The target was a protein of the NAD-dependent epimerase-dehydratase family from Paenibacillaceae, and the sequence used may represent a single domain of it. Its binding site consisted of a β-strand flanked by largely hydrophobic helical surfaces.

Target sequence: MNITIFGASGAIGQLVTQLALDHGDFVTAYVRNLKKISLKHPNLSLVQGELSNTTTIEKAIAESDVVISTKNFLRNMV

The starting design was a 71-residue minibinder: FNVHIIMKGAGSSPEKRRRFRELAESIVREIAKRLGGLSPEEVRRMVLVTRPPPGMSRAEFRQMIRRLLQQ

Here is the predicted structure of the unmutated complex.
């Protein structure tokens, strides 16, 4: 499957990314800061991007079978 | 934390639906293992799985994804 993951640099995000890769899927991981993720895998594509970018979201939807977000944190921390 | 897992669409083959379920279950199990003291059932309340209905337009699907990603 082709999987797009947002929030991939967080602890849960990296776990989910690794599990998808171990499952034999292809992963496109969107992160704000590429320096926060060191995971490398032949089936992994790292893309620097922001969730506010509508074009990025539309591309992820068009090219993916599954979209995963591990964002719990920025808006719901109160 | 929340994990939103969104499977695209009614056009998916039975095999893709099976592989999706297997992946979602693996995510729940591994999170429960890492956090310790949480059952898979408790983790499932933190992992939101969404399967949009077959009749949803592409524009409506994009809007739903945008709203979910902002939470």
């Amino acid at each position: 499957m082709n999987i797009t993951i947002f929030g991939a640099s967080g602890a849960i995000g990296q776990l989910v990314t690794q599990l998808a890769l171990d499952h034999g899927d292809f992963v496109t991981a969107y992160v704000r800061n590429l320096k926060k993720i060191s995971l490398k895998h032949p089936n992994l594509s790292l893309v620097q991007g922001e969730l506010s970018n509508t074009t990025t979201i539309e591309k992820a939807i068009a090219e993916s079978d599954v979209v995963i977000s591990t964002k719990n944190f920025l808006r719901n921390m109160v | 934390f929340n994990v939103h897992i969104i499977m695209k669409g009614a056009g998916s083959s039975p095999e893709k639906r099976r592989r999706f379920r297997e992946l979602a279950e693996s995510i729940v199990r591994e999170i429960a293992k890492r956090l310790g003291g949480l059952s898979p059932e408790e983790v499932r309340r933190m992992v939101l799985v969404t399967r949009p209905p077959p009749g949803m337009s592409r524009a409506e699907f994009r809007q739903m994804i945008r709203r979910l990603l902002q939470q």

In the starting model, the binder's first strand paired with the target strand running from V66 to T70. Its first helix lay along the target helix bearing I12 to H23, and its third helix met the target surface around T54, E58 and I61. All structures and binding outcomes described here were computed, not measured. Each mutant was made from, and compared with, the best design up to that point, termed the working design. Residues belong to the binder unless assigned to the target.

## Mutant 1: T50S

Under T50S, the predicted affinity rose, and the edit was kept. Neither side chain at this second-strand position made a lasting contact with the target. Elsewhere, F61 and I65 gained packing against target V67, while L69 lost contact with target S69. Any benefit of removing the methyl group was therefore probably indirect.

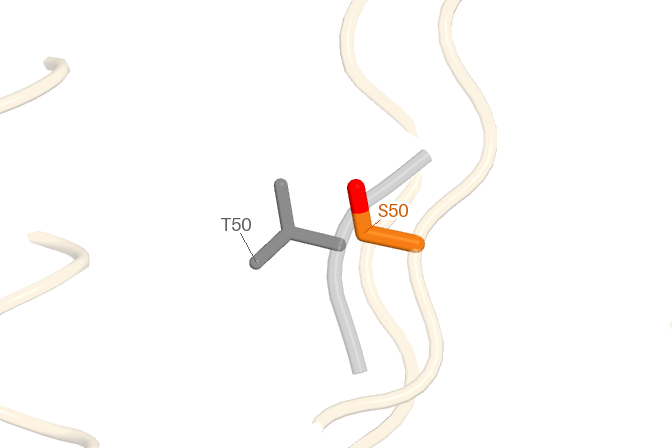
T50S, with the old side chain in gray and the new in orange; target residues, blue in other close-ups, are too distant to be drawn. Throughout, dashed lines are the polar contacts of just the one model drawn; some don't hold up in repeat predictions, and the text doesn't count them.

## Mutant 2: F1L and L23N

The mutant carrying F1L and L23N was predicted to underperform the working design by a wide margin and was discarded. F1 had rested on target F73, and L23, in the first helix, on target A20 and H23. The mutant could not be placed reliably on the target. A polar amide may have been poorly suited to the leucine's site, although the two edits were not separated.

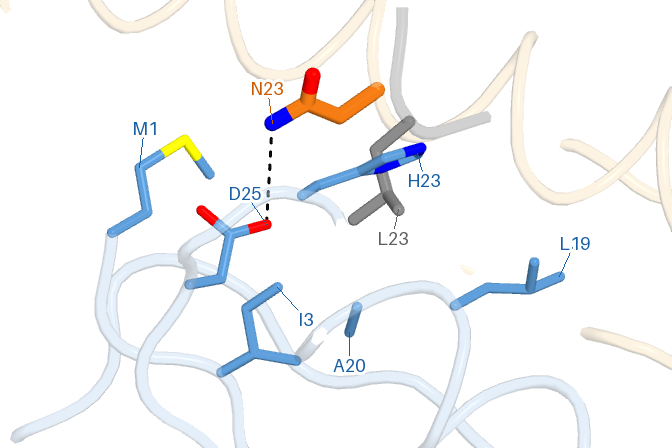
L23N, with target M1, I3, L19, A20, H23 and D25.

## Mutant 3: F1L and I5T

The binder with F1L and I5T was expected to bind far less avidly than the working design and was set aside. L1 still reached target F73, but T5 only grazed target V66, V67 and I68, whereas I5 had packed against the last of these. Neighbouring V3 also lost target T70. This suggested a need for hydrophobic bulk on the first strand, without excluding an effect of F1L.

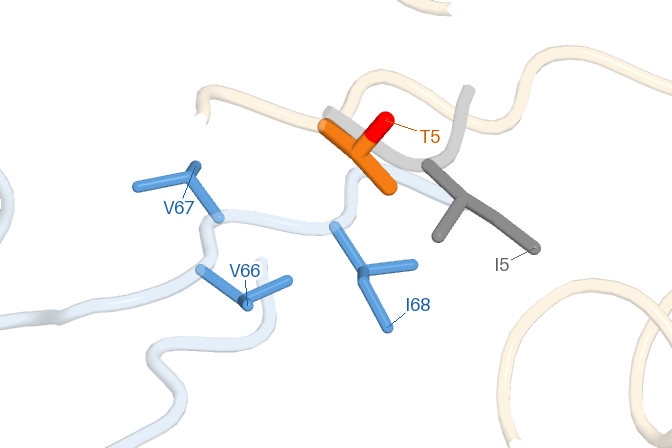
I5T, beside target V66, V67 and I68.

## Mutant 4: E30M and I65W

E30M with I65W was predicted to reduce affinity relative to the working design, and neither was retained. In the first helix, M30 kept contact with target L15 but exchanged target L19 for V16. In the third, W65 kept target I61 but lost target V67, and nearby F61 lost both. The large indole may have crowded this patch, though either edit could have contributed.

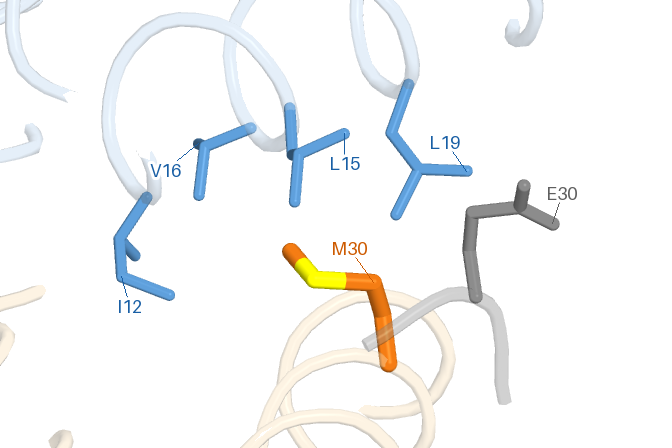
E30M, facing target I12, L15, V16 and L19.

## Mutant 5: V3R and L23V

The V3R and L23V mutant was dropped, as its modelled binding was far worse. V3 had lain against target T70, and L23 against target A20 and H23, but no dependable arrangement emerged for the mutant. Both a long, charged side chain on the pairing strand and a shorter, β-branched one in the helix were plausible causes.

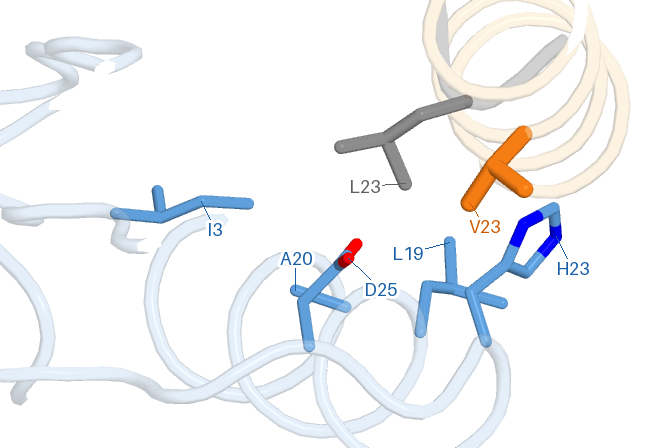
L23V, with the mutant laid onto the earlier design's pose, near target I3, L19, A20, H23 and D25.

## Mutant 6: P54M and L68M

The mutant with P54M and L68M showed a gain in computed affinity and became the working design. Loop position 54 made no persistent target contact before or after. In the third helix, L68 had only brushed target K71, whereas M68 settled against target S69. L35 also gained target F73, although Q71 lost a backbone hydrogen bond to target K71. Flexible methionine may have fitted better beside the target strand, but the gain belonged to the pair.

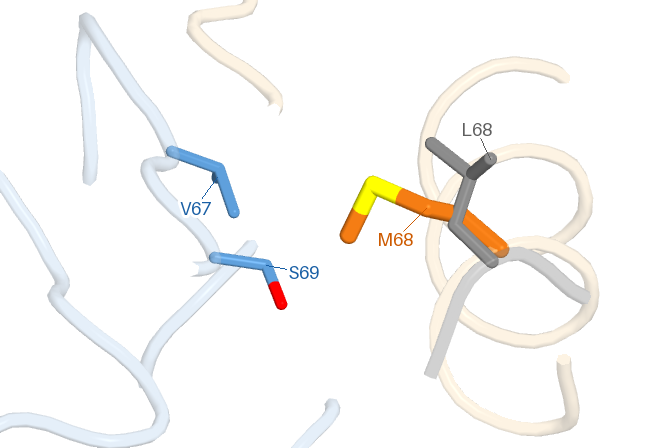
L68M, with target V67 and S69.

## Mutant 7: H4Y and M46W

Under H4Y and M46W, predicted affinity moved upward, and both edits were carried forward. Y4 preserved the main-chain hydrogen bond to target S69. In the second helix, M46 had touched target F73, and W46 reached both F73 and M77 of the target. Q71 also recovered its bond to target K71. The broader aromatic surface of tryptophan offered a reasonable explanation, although it was not tested alone.

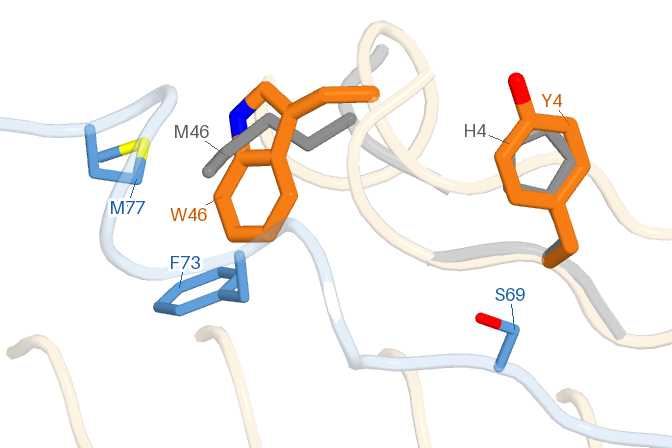
H4Y and M46W, with target S69, F73 and M77.

## Mutant 8: F20T

F20T underperformed the working design in the prediction and was rejected. The phenyl ring, projecting from the first helix, had covered target M1 and V66, which threonine scarcely reached. New contacts from L23 and I27 to target L19 apparently did not compensate. As a single edit, this pointed to a need for a large nonpolar side chain at position 20.

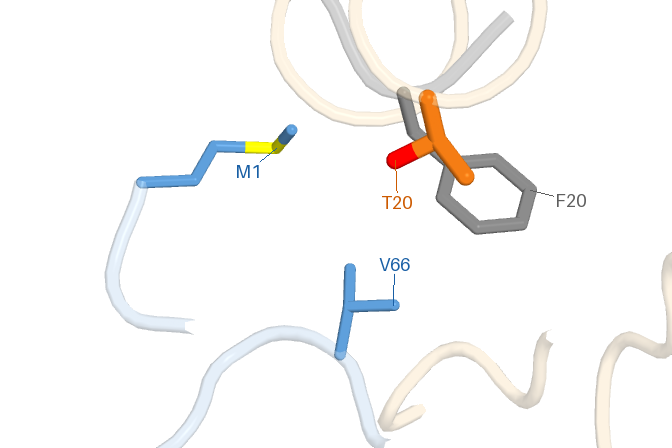
F20T, beside target M1 and V66.

## Mutant 9: I6A and E30Y

With I6A and E30Y, the binder was expected to bind much less avidly than the working design, which was left unchanged. A6 retained the backbone pairing with target V67, and Y30 met target L15 and L19 as glutamate had. These contacts did not explain the result, although hydrogen bonds were lost elsewhere, from R19 to target H23 and from L69 to target K71. Alanine's low strand propensity may have contributed.

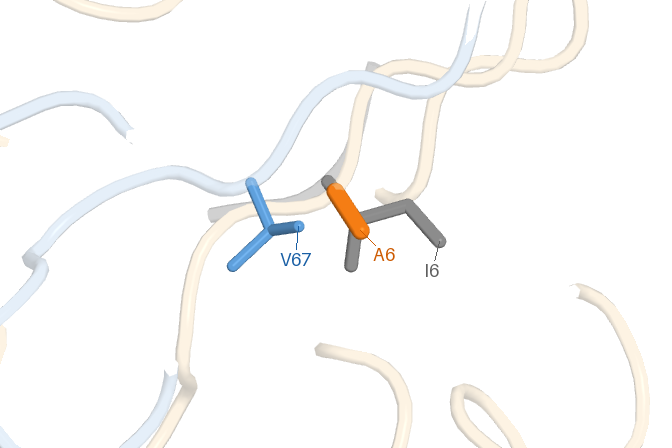
I6A, opposite target V67.

## Mutant 10: N2E and L69A

N2E with L69A was predicted to reduce affinity sharply, and the pair was discarded. N2 had lain against target F73 and N76, whereas E2 only skirted target S69 to K71. L69, in the third helix, had contacted target F6 and K71, but A69 held no stable contact. V3 and W46 also lost target F73. Either the added charge or the shortened side chain could have loosened this end of the interface.

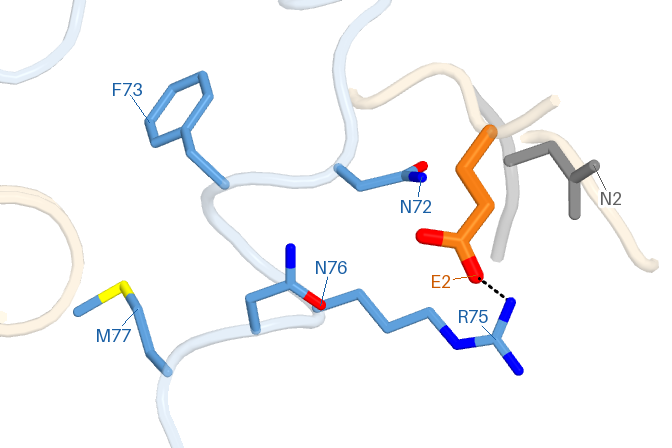
N2E, with target N72, F73, R75, N76 and M77.

## Mutant 11: L23A and R66K

The L23A and R66K mutant was predicted to bind far worse and was dropped. L23 had contacted target A20 and H23, and R66 had formed a salt bridge with target E58, but the mutant's placement was too uncertain to assign contacts. Because lysine conserved the charge, truncation of the leucine seemed the likelier cause, though this remained unproven.

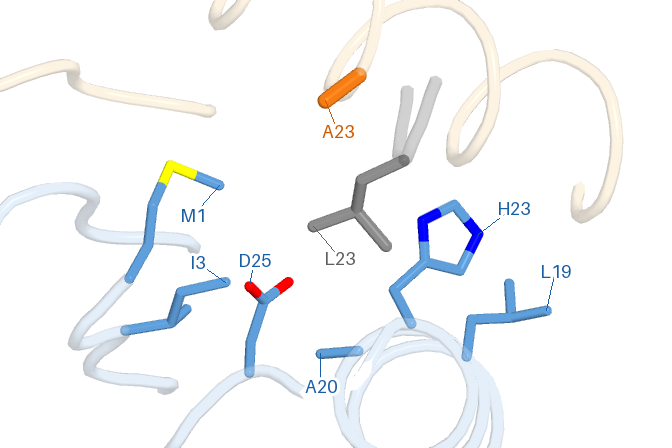
L23A, among target M1, I3, L19, A20, H23 and D25.

## Mutant 12: Y4P and R66L

The mutant with Y4P and R66L showed a large loss in computed affinity and was not kept. Proline lacks an amide hydrogen, and P4 lost the backbone bond to target S69, while adjacent V3 lost target T70 and F73. L66 replaced the salt bridge to target E58 with packing against target T54, I57 and E58. Disrupted strand pairing was the more natural explanation.

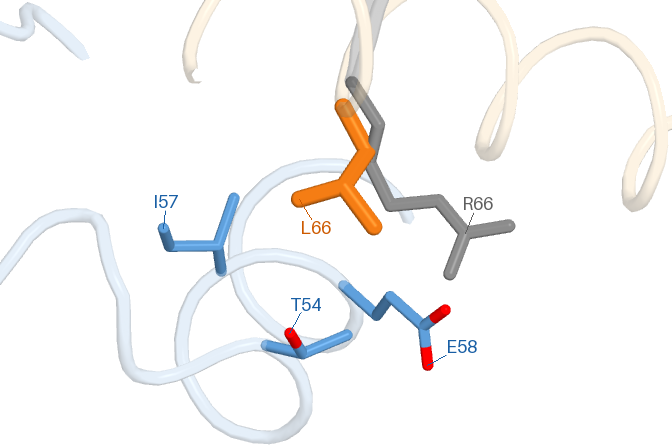
R66L, with target T54, I57 and E58.

## Mutant 13: K16Y and F20V

Under K16Y and F20V, both in the first helix, predicted affinity fell steeply, and the working design stood. Y16 met target M1 in place of the lysine's salt bridge to target D65. V20 kept target M1 but no longer reached target V66. The loss of a charge pair and of nonpolar coverage may both have mattered.

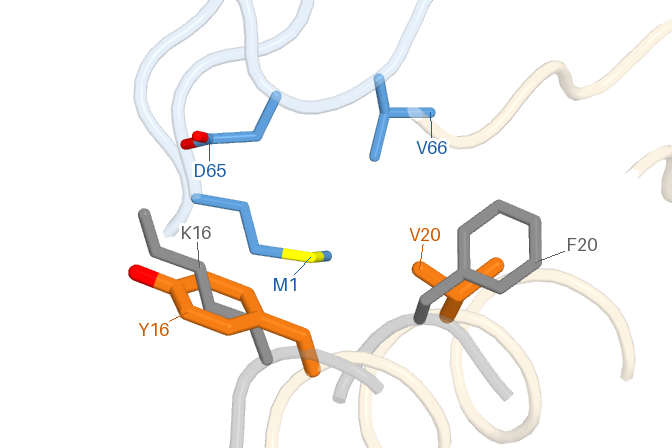
K16Y and F20V, with target M1, D65 and V66.

## Mutant 14: S26Q and I65L

The combination of S26Q and I65L was predicted to underperform the working design and was rejected. Q26, in the first helix, packed against target L19, which serine had hardly reached, and L65 kept the isoleucine's contacts with target I61 and V67. These local contacts did not account for the decline. Hydrogen bonds lost from K8 to target A62 and from Q71 to target K71 hinted at a shift in fit.

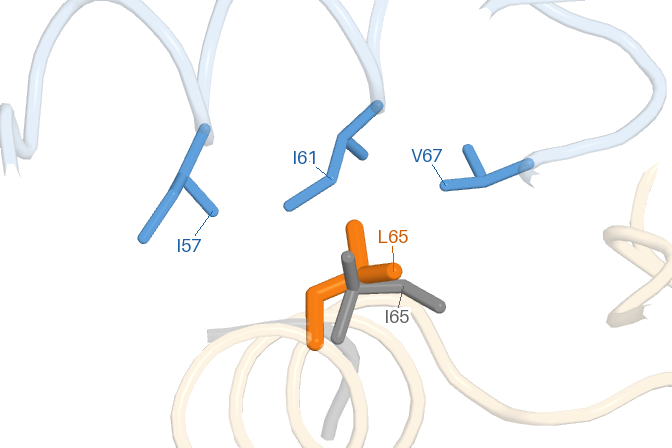
I65L, beside target I57, I61 and V67.

## Mutant 15: K16S and Q71W

The binder with K16S and Q71W was expected to bind less avidly than the working design and was set aside. S16 lost the salt bridge to target D65 and only grazed target M1. At the C-terminus, Q71 had made backbone hydrogen bonds to target K71 and N72, whereas W71 found no lasting partner. Each edit removed polar contacts, so either could have been responsible.

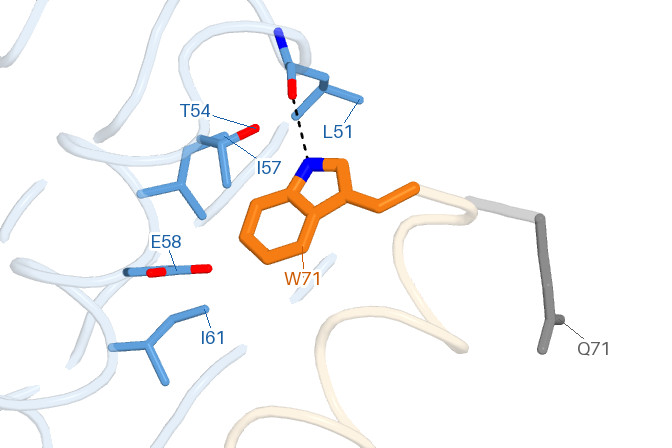
Q71W, with the old binder laid onto the new pose, shown with target L51, T54, I57, E58 and I61.

## Mutant 16: V49M

V49M was predicted to reduce affinity compared with the working design and was not retained. Neither residue at this second-strand position engaged the target consistently, so the contacts offered no explanation. Valine, which favors strands, may have supported the binder's own fold better.

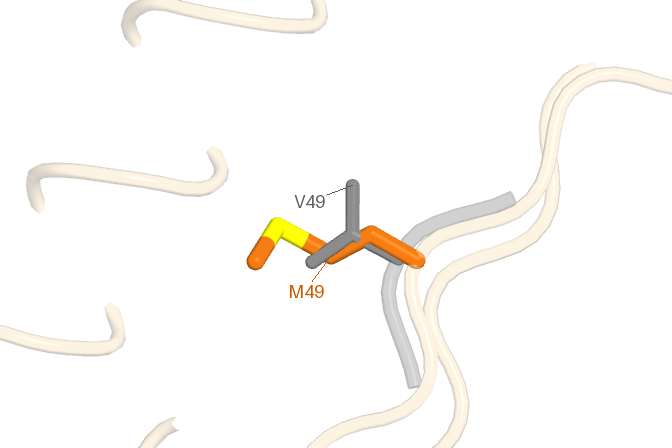
V49M, with no target residue near enough to be drawn.

## Mutant 17: F20L and L23I

The F20L and L23I mutant was dropped, with much poorer modelled binding. L20 kept target V66 but lost target M1. I23 gave up the leucine's packing on target A20 and H23, making only glancing contact with target M1, I3, H23 and D25. Both edits preserved hydrophobicity, suggesting that this patch also depended on side-chain shape.

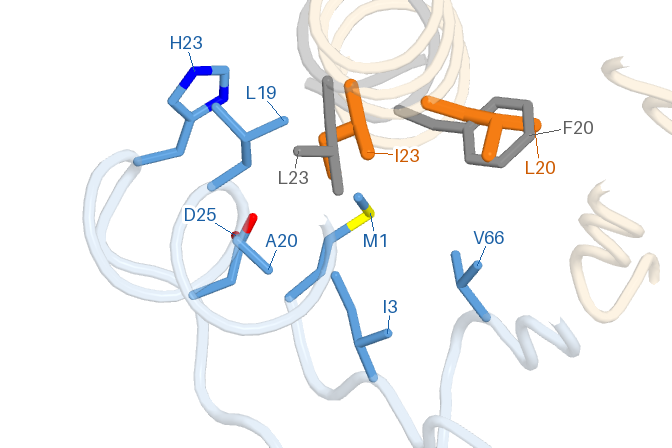
L23I and F20L, with target M1, I3, L19, A20, H23, D25 and V66.

## Mutant 18: Y4R and R66L

The mutant with Y4R and R66L showed a gain in predicted affinity, and both edits were kept. R4 maintained the backbone bond to target S69 despite lying near the like charge of target K71. L66 again traded the salt bridge for packing on target T54, I57 and E58. N2 gained a backbone bond to target K71 and W46 reached target R75, while a few contacts lapsed, including that of M68 with target S69. This mutant differed from mutant 12 only at position 4, which implicated proline in that earlier loss but did not show which edit produced the present gain.

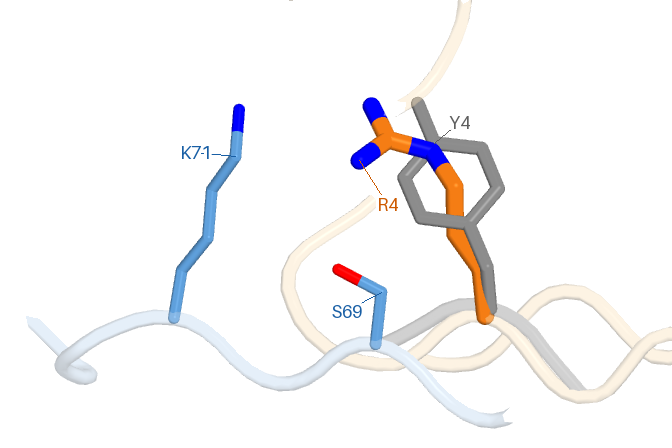
Y4R, with target S69 and K71.

## The resulting design

Mutant 18 was the best design overall. It carried H4R, M46W, T50S, P54M, R66L and L68M, had a confidently modelled interface, and was predicted to bind far better than the starting design.

Final sequence: FNVRIIMKGAGSSPEKRRRFRELAESIVREIAKRLGGLSPEEVRRWVLVSRPPMGMSRAEFRQMILRMLQQ

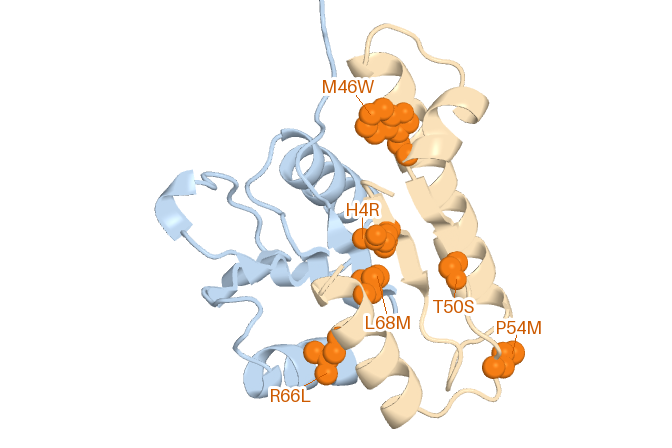
The final complex, with the target in pale blue, the binder in pale orange and side chains that differ from the start as orange spheres.

The predictions favored a binder that extended the target's strand through backbone hydrogen bonds from positions 2, 4, 6 and 8 to target K71, S69, V67 and D65. Position 4 kept its bond with histidine, tyrosine or arginine, and the best designs retained the β-branched hydrophobic residues V3, I5 and I6. On the first helix, the models favored a positive charge at 16 for target D65, phenylalanine at 20 over target M1 and V66, and leucine at 23 against target A20 and H23. Every mutant altered at 23 fared far worse, although each carried a second edit. The remaining surface was served by tryptophan at 46 beside target F73, and by nonpolar F61, I65, L66 and L69 along the third helix.

The predictions argued against proline in the pairing strand, smaller or polar replacements for the hydrophobic anchors, and loss of the charge at 16. Most of these preferences were inferred from paired edits, and the case for a large side chain at 20 was the most direct.